The target was a bacterial GCN5-related N-acetyltransferase, and the site on it spanned a helical face, several strands and their neighbouring loops. Both the structures and the effect of each change on binding came from computation, not measurement.

Target sequence: MFFLKSQHLGWRHWHQEDLPLAQQLWGDARVTKFIAGGMTAEQVAERLRREIAQQEEFTVQYWPIFWLESGEFVGCCGLRPYENIYELGFHLRPEFWGKGLAEEAGRAVIQYAFNVMQVKELFAGHHPDNRPSWRVLEKLGFIYVGDEIYPPTGLMNPGYRLRNNVL

The starting binder, an 86-residue minibinder: MSEEEERKEAEKLLRRFGRRFAHYYGLKDPSKYGELEVSEETMEKFIEAYREFKKTGSLDPKEAAKIMILIMIQNGLDVEPLLPYL

Backbone model:
Amino acid sequence: MFFLKSQHLGWRHWHQEDLPLAQQLWGDARVTKFIAGGMTAEQVAERLRREIAQQEEFTVQYWPIFWLESGEFVGCCGLRPYENIYELGFHLRPEFWGKGLAEEAGRAVIQYAFNVMQVKELFAGHHPDNRPSWRVLEKLGFIYVGDEIYPPTGLMNPGYRLRNNVL
Amino acid sequence: MSEEEERKEAEKLLRRFGRRFAHYYGLKDPSKYGELEVSEETMEKFIEAYREFKKTGSLDPKEAAKIMILIMIQNGLDVEPLLPYL
């Protein structure tokens, strides 16, 4: 059962039984290239556990997303606590890159955050060499606000904010 | 840059890194990780990492994580959730 839908995508919560999907996503070095590189099976399992715990504690996670027509697993897109607001993030399986789906998913989560959760502002960041993510954030209306240290790489990542103008 | 100015800038980076580290690893109450007590010895280790950051543009993630874990231990915090990443 999907709690959020866009034109092509449906959102649900992670469950422990989803470990094969988590391995398919975060176990793929092409997906994690700009996070901290490859992840071991143990690290992926711990990441899944953290996502589930975050949903229980904060009612947000980087939710798994699925192609509505086929039910195929696409990746994740969601929210993480960040200071007194939330950080938007998305990781898509390589088979779904270049199709506008990151923008579609990001827009749906932004609308959920602003309209359902009534969040005032969102944060996002990307690896400095991750040009596709920069373009997606620009299309979503995020505005550059300065660089921020990213612990897994130790690099200064560009940081962006998006205000909820309705509030 | 004087040693006093360097230390102040290094401390500012450490506190920012600590909050981001806690967010990334899903630790409880991430804001407190920017306010933890840091021993003089541990700060000296971080200043060395800061100097490399200024030269290279990157804070060595393994060294920074070790320093954060040391700070957590010194503040009586549970480091067990981080063990899979060491």

The binder's first helix lay against target P81–E83 and E148–P152. Binder F53 and the loop after it met target T153–M156, while Y85, in the last helix, reached target E46 and R50.

The first mutant, R20→N/P84→I, was expected to enhance affinity greatly. Binder R20 had rested on target Y82, I149 and P151; the shorter asparagine kept P151 and hydrogen-bonded to the I149 backbone. In the last helix, proline had only grazed target Q43, whereas isoleucine packed against E42, Q43 and E46 and made a backbone hydrogen bond to Q43. Either gain could have mattered, and both edits were carried forward.

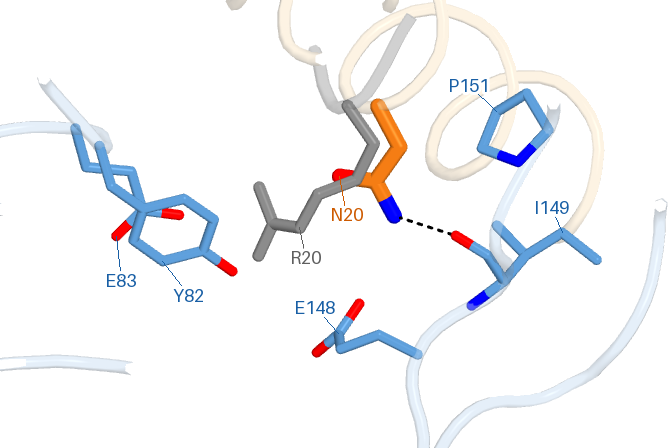
R20→N beside target Y82, E83, E148, I149 and P151, with the old side chain gray, the new one orange and target residues blue. In every panel, a dashed line is a polar contact in that particular model; the text follows the consensus of the predictions, so the two can differ.

G57→H/S58→D was expected to reduce affinity sharply relative to the best design so far. In the binder's loop, glycine had brushed target G154–M156, but histidine found no stable partner. Aspartate lay on target L155 as serine had. The loop may have needed glycine's flexibility, or a charge may have suited the leucine poorly.

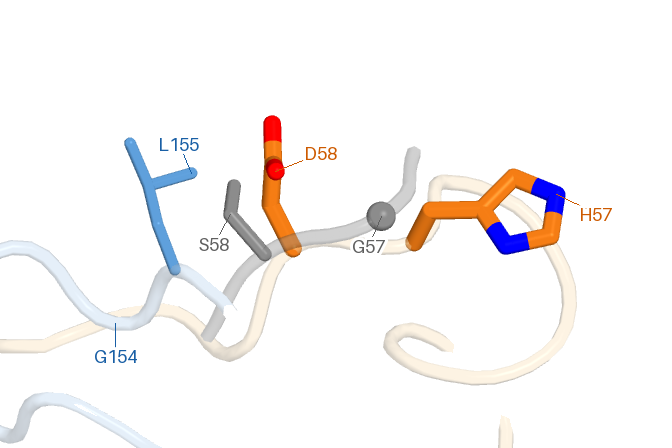
G57→H/S58→D near target G154 and L155.

A large reduction in affinity was predicted for H23→E/S58→K. Histidine in the first helix had packed on target R80 and Y82 and hydrogen-bonded to E87 and the P81 backbone. Glutamate retained only Y82, and plausibly fitted badly near the acidic target residues E83 and E87. Lysine still touched target L155.

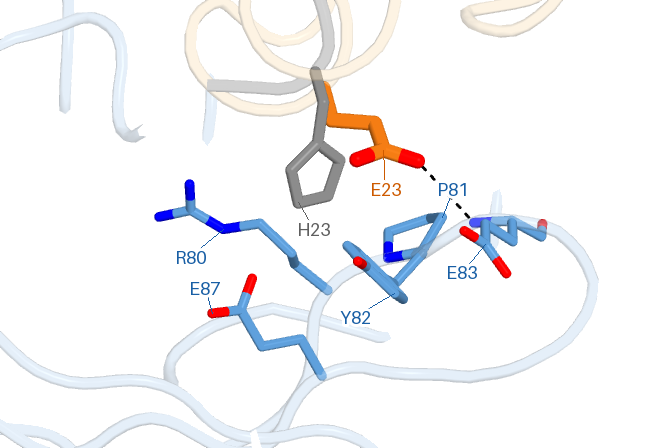
H23→E with target R80, P81, Y82, E83 and E87.

With Y25→Q/G26→Q, affinity was expected to fall. At the end of the first helix, Q25 traded tyrosine's packing on target P152 for hydrogen bonding to R50. Q26, replacing a glycine that hardly reached the target, packed on R50 and R80 and bonded to E51 and Q54. The added contacts did not explain the result, though exposed hydrogen bonds often gain little over those made with water.

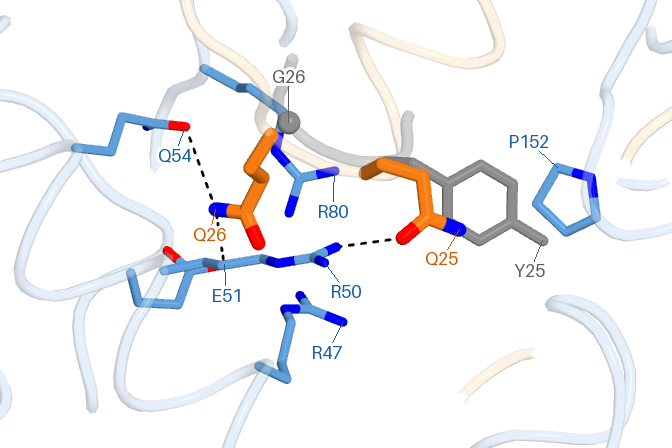
Y25→Q/G26→Q among target R50, E51, Q54, R80 and P152.

R16→N/Y24→F was expected to weaken binding substantially. Binder R16 had formed a salt bridge with target E148 and a hydrogen bond to the D147 backbone; asparagine contacted I149 instead. F24 stayed on target Y150 and P152 and added I35, but lost tyrosine's hydrogen bond to E87. The missing salt bridge was a plausible cost, although neither edit was tested alone.

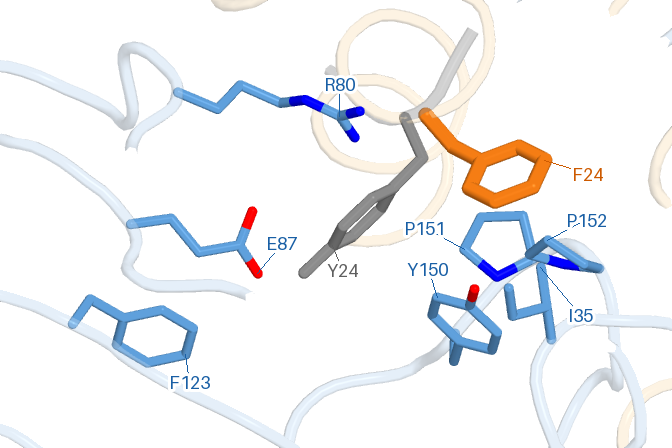
Y24→F with target I35, E87, Y150 and P152.

Predicted affinity dropped steeply with N20→R/E41→K/I84→K. Restoring arginine in the first helix brought a salt bridge to target E87 but removed the bond to the I149 backbone. K84 paired with target E46 while giving up E42 and Q43, and binder position 41 stayed clear of the interface. The new charge pairs apparently could not replace the fit of asparagine and isoleucine.

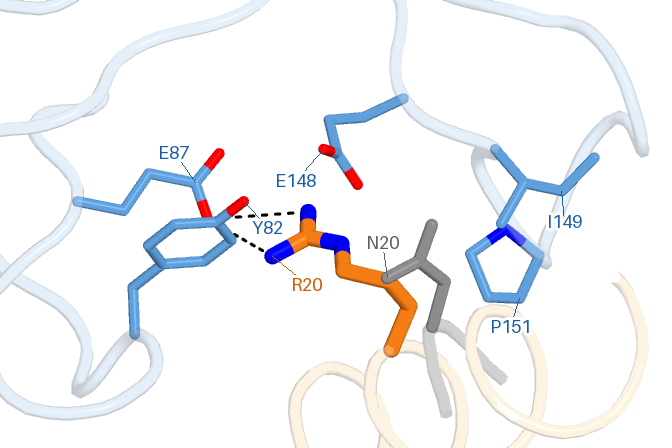
N20→R near target Y82, E87, E148, I149 and P151.

F17→L/N20→W was expected to reduce affinity severely. Binder F17 had covered target I149 and P151, with N20 bonded alongside, but the mutant could not be placed reliably on the target, so its contacts were unknown. Losing the ring at 17 or crowding position 20 might have been responsible.

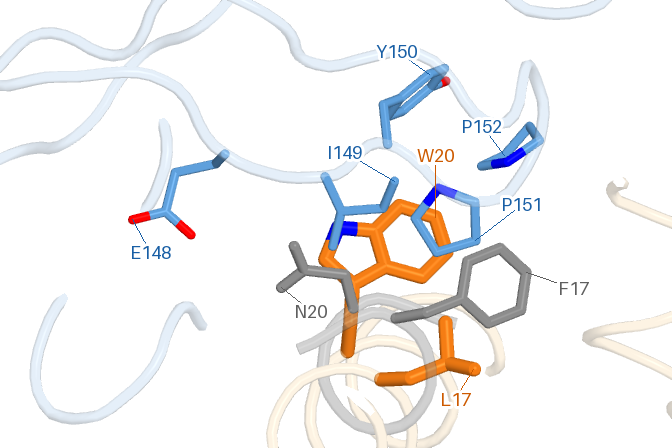
F17→L/N20→W beside target E148–P152.

For Y25→R/F53→Y/G57→N, the expectation was reduced affinity. Binder R25 left tyrosine's contact with target P152 and came close to R50, where like charges probably repelled. Y53 preserved the packing on target M156, and N57 only skimmed L155.

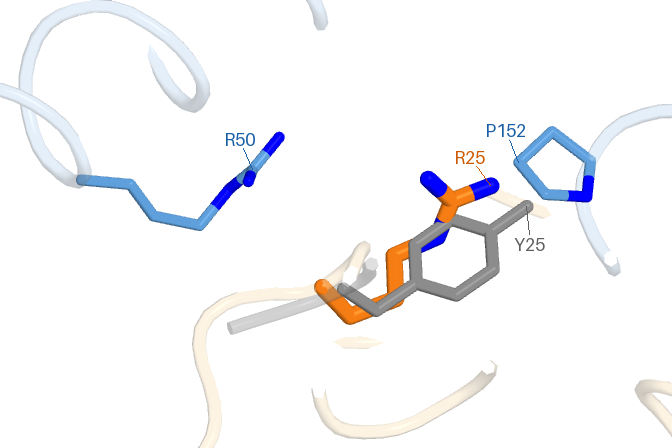
Y25→R with target R50 and P152.

F17→V/L59→Q/Y85→R was predicted to reduce affinity heavily. Besides the ring at 17, it replaced the loop leucine that packed on target I149 and the last-helix tyrosine that lay on Q43 and bonded to R50. No dependable bound arrangement emerged, and the cost could not be divided among the edits.

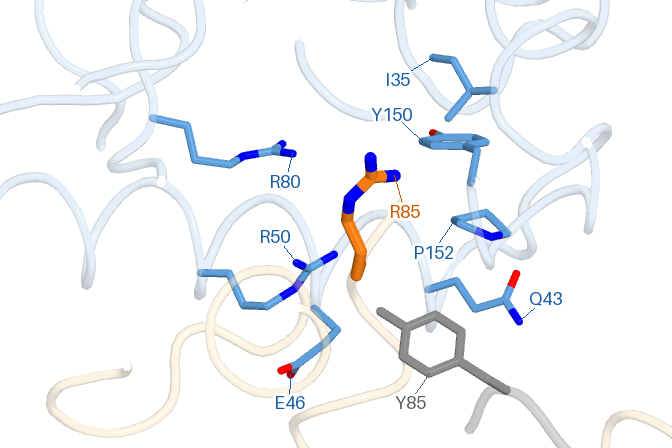
Y85→R, laid onto the earlier design's pose, near target Q43, E46 and R50.

Much weaker binding was expected from N20→A/L59→M. Alanine still touched target P151 but had no side-chain amide to bond with the I149 backbone. Methionine kept the backbone pairing with target G154 yet lost leucine's packing on I149, and binder L13 also left that residue. Together these losses suggested that the grip on target I149 mattered.

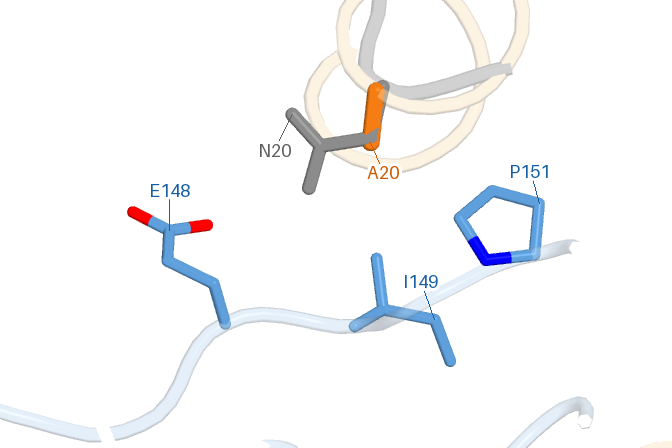
N20→A beside target E148, I149 and P151.

H23→Y/S31→E/S58→V was expected to enhance affinity. Tyrosine gave up histidine's contacts with target R80 and E87, spreading over P81, Y82 and E83 and bonding to the E83 backbone. Valine offered target L155 a nonpolar partner, while E31, in the second helix, went from no steady contact to grazing target E83. The larger ring and the valine were both plausible contributors. Binder Y24 lost its bond to target E87, so that bond seemed dispensable. All three edits joined the best design so far.

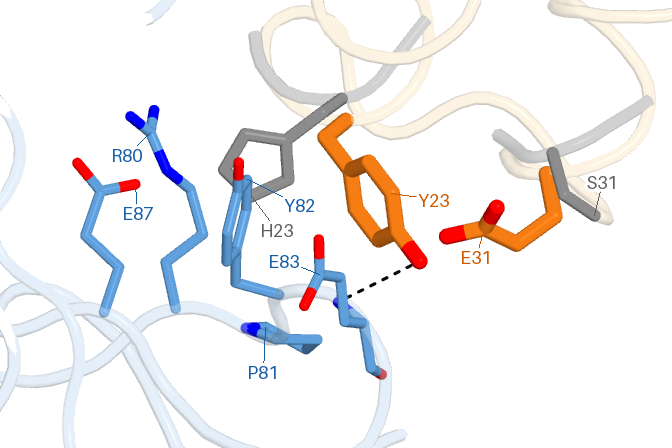
H23→Y/S31→E with target R80, P81, Y82, E83 and E87.

Affinity was expected to rise with F17→Y/A65→L/L70→E. Tyrosine covered target I149 and P151 just as phenylalanine had, and the two positions in the fourth helix made no lasting target contact before or after. The contacts therefore offered no explanation, though an effect on the binder's own fold was possible. This mutant became the best design so far.

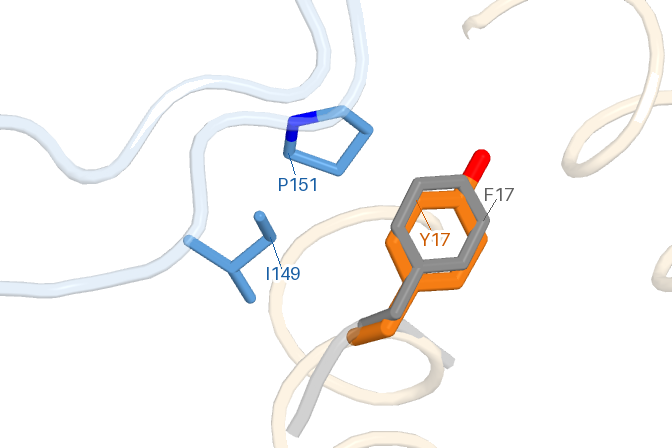
F17→Y against target I149 and P151.

L13→F/I84→F was expected to bring a large loss of affinity. F13, in the first helix, still packed on target I149. F84 kept E42, E46 and the backbone bond to Q43, but no longer packed on Q43. Binder Y23 also slipped off target E83 and Y24 off I35, hinting that the bulkier rings had shifted the interface.

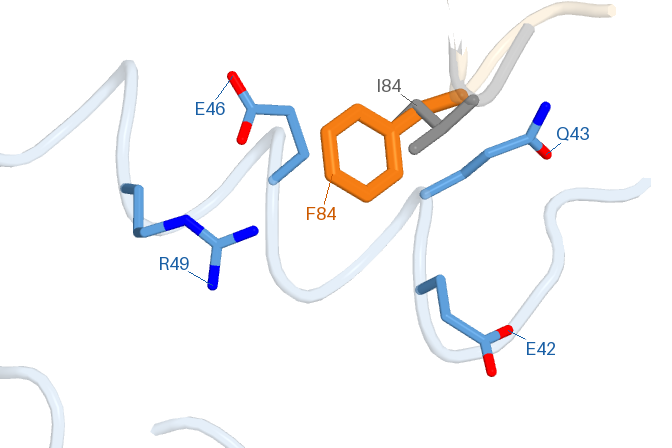
I84→F with target E42, Q43, E46 and R49.

The prediction for F21→Y/K28→Y/E31→G was greatly reduced affinity. Binder F21 had packed on target P151, whereas K28 and E31 had only brushed target E57 and E83. The mutant's position on the target was too uncertain to read contacts from. A hydroxyl at 21 may have been hard to accommodate, or glycine may have loosened the second helix.

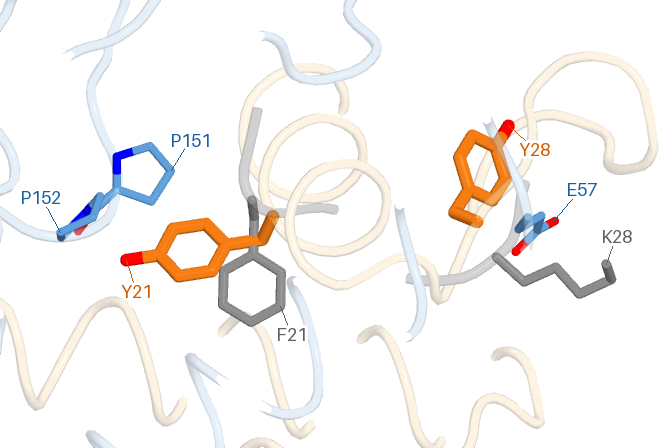
F21→Y/K28→Y, laid onto the earlier design's pose, near target E57, P151 and P152.

R19→S/N20→I/Y23→A, all in the first helix, was expected to reduce affinity considerably. Isoleucine packed on target E148 and P151 but could not reproduce asparagine's hydrogen bonds to E148 and the I149 backbone. Alanine left target Y82 and E83 uncovered, scarcely reaching R80 and P81. Serine lost only a marginal contact with E83, so the other two edits were the likelier causes.

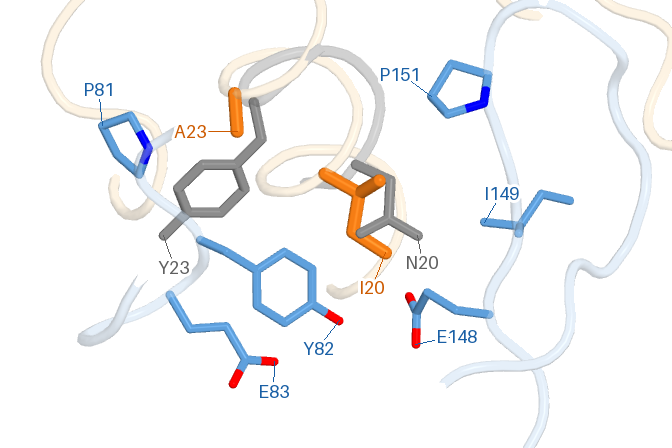
N20→I/Y23→A with target P81, Y82, E83, E148, I149 and P151.

Y17→K/E31→Y was expected to lower affinity by a wide margin. It exchanged the ring on target I149 and P151 for a charged chain and altered a binder residue at the rim near target E83. No trustworthy complex was obtained, as with leucine or valine at 17. That pattern suggested a need for an aromatic residue there, although each of those mutants carried other edits.

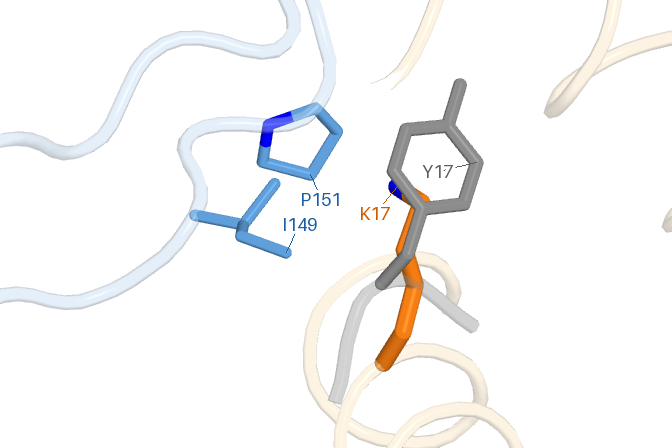
Y17→K beside target I149 and P151.

The best design overall carried F17→Y/R20→N/H23→Y/S31→E/S58→V/A65→L/L70→E/P84→I. Its interface was modelled with confidence, and its expected affinity was far higher than that of the starting binder.

Final sequence: MSEEEERKEAEKLLRRYGRNFAYYYGLKDPEKYGELEVSEETMEKFIEAYREFKKTGVLDPKEALKIMIEIMIQNGLDVEPLLIYL

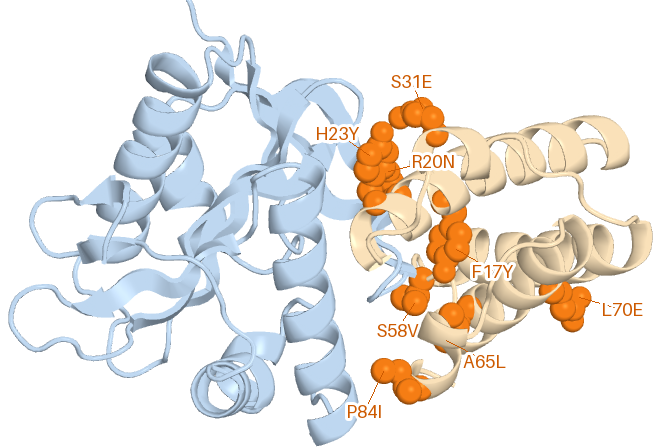
The final complex, with the target pale blue, the binder pale orange and side chains that differ from the start as orange spheres.

Since edits always came in groups, preferences at single positions remained inferences. The predictions favored a binder that enclosed target E148–P152, with aromatic rings at 17, 21 and 24, leucines at 13 and 59 on target I149, R16 paired with target E148, and a small amide at 20 bonded to the I149 backbone. Around this core they favored tyrosine at 23 across target P81–E83, valine at 58 against target L155, F53 on target M156, and I84 and Y85 on the target's helical face. They disfavored losing the ring at 17, 23 or 25, replacing N20 or G57, putting a charge at 58 or a positive one near target R50, and swapping I84 for lysine or phenylalanine.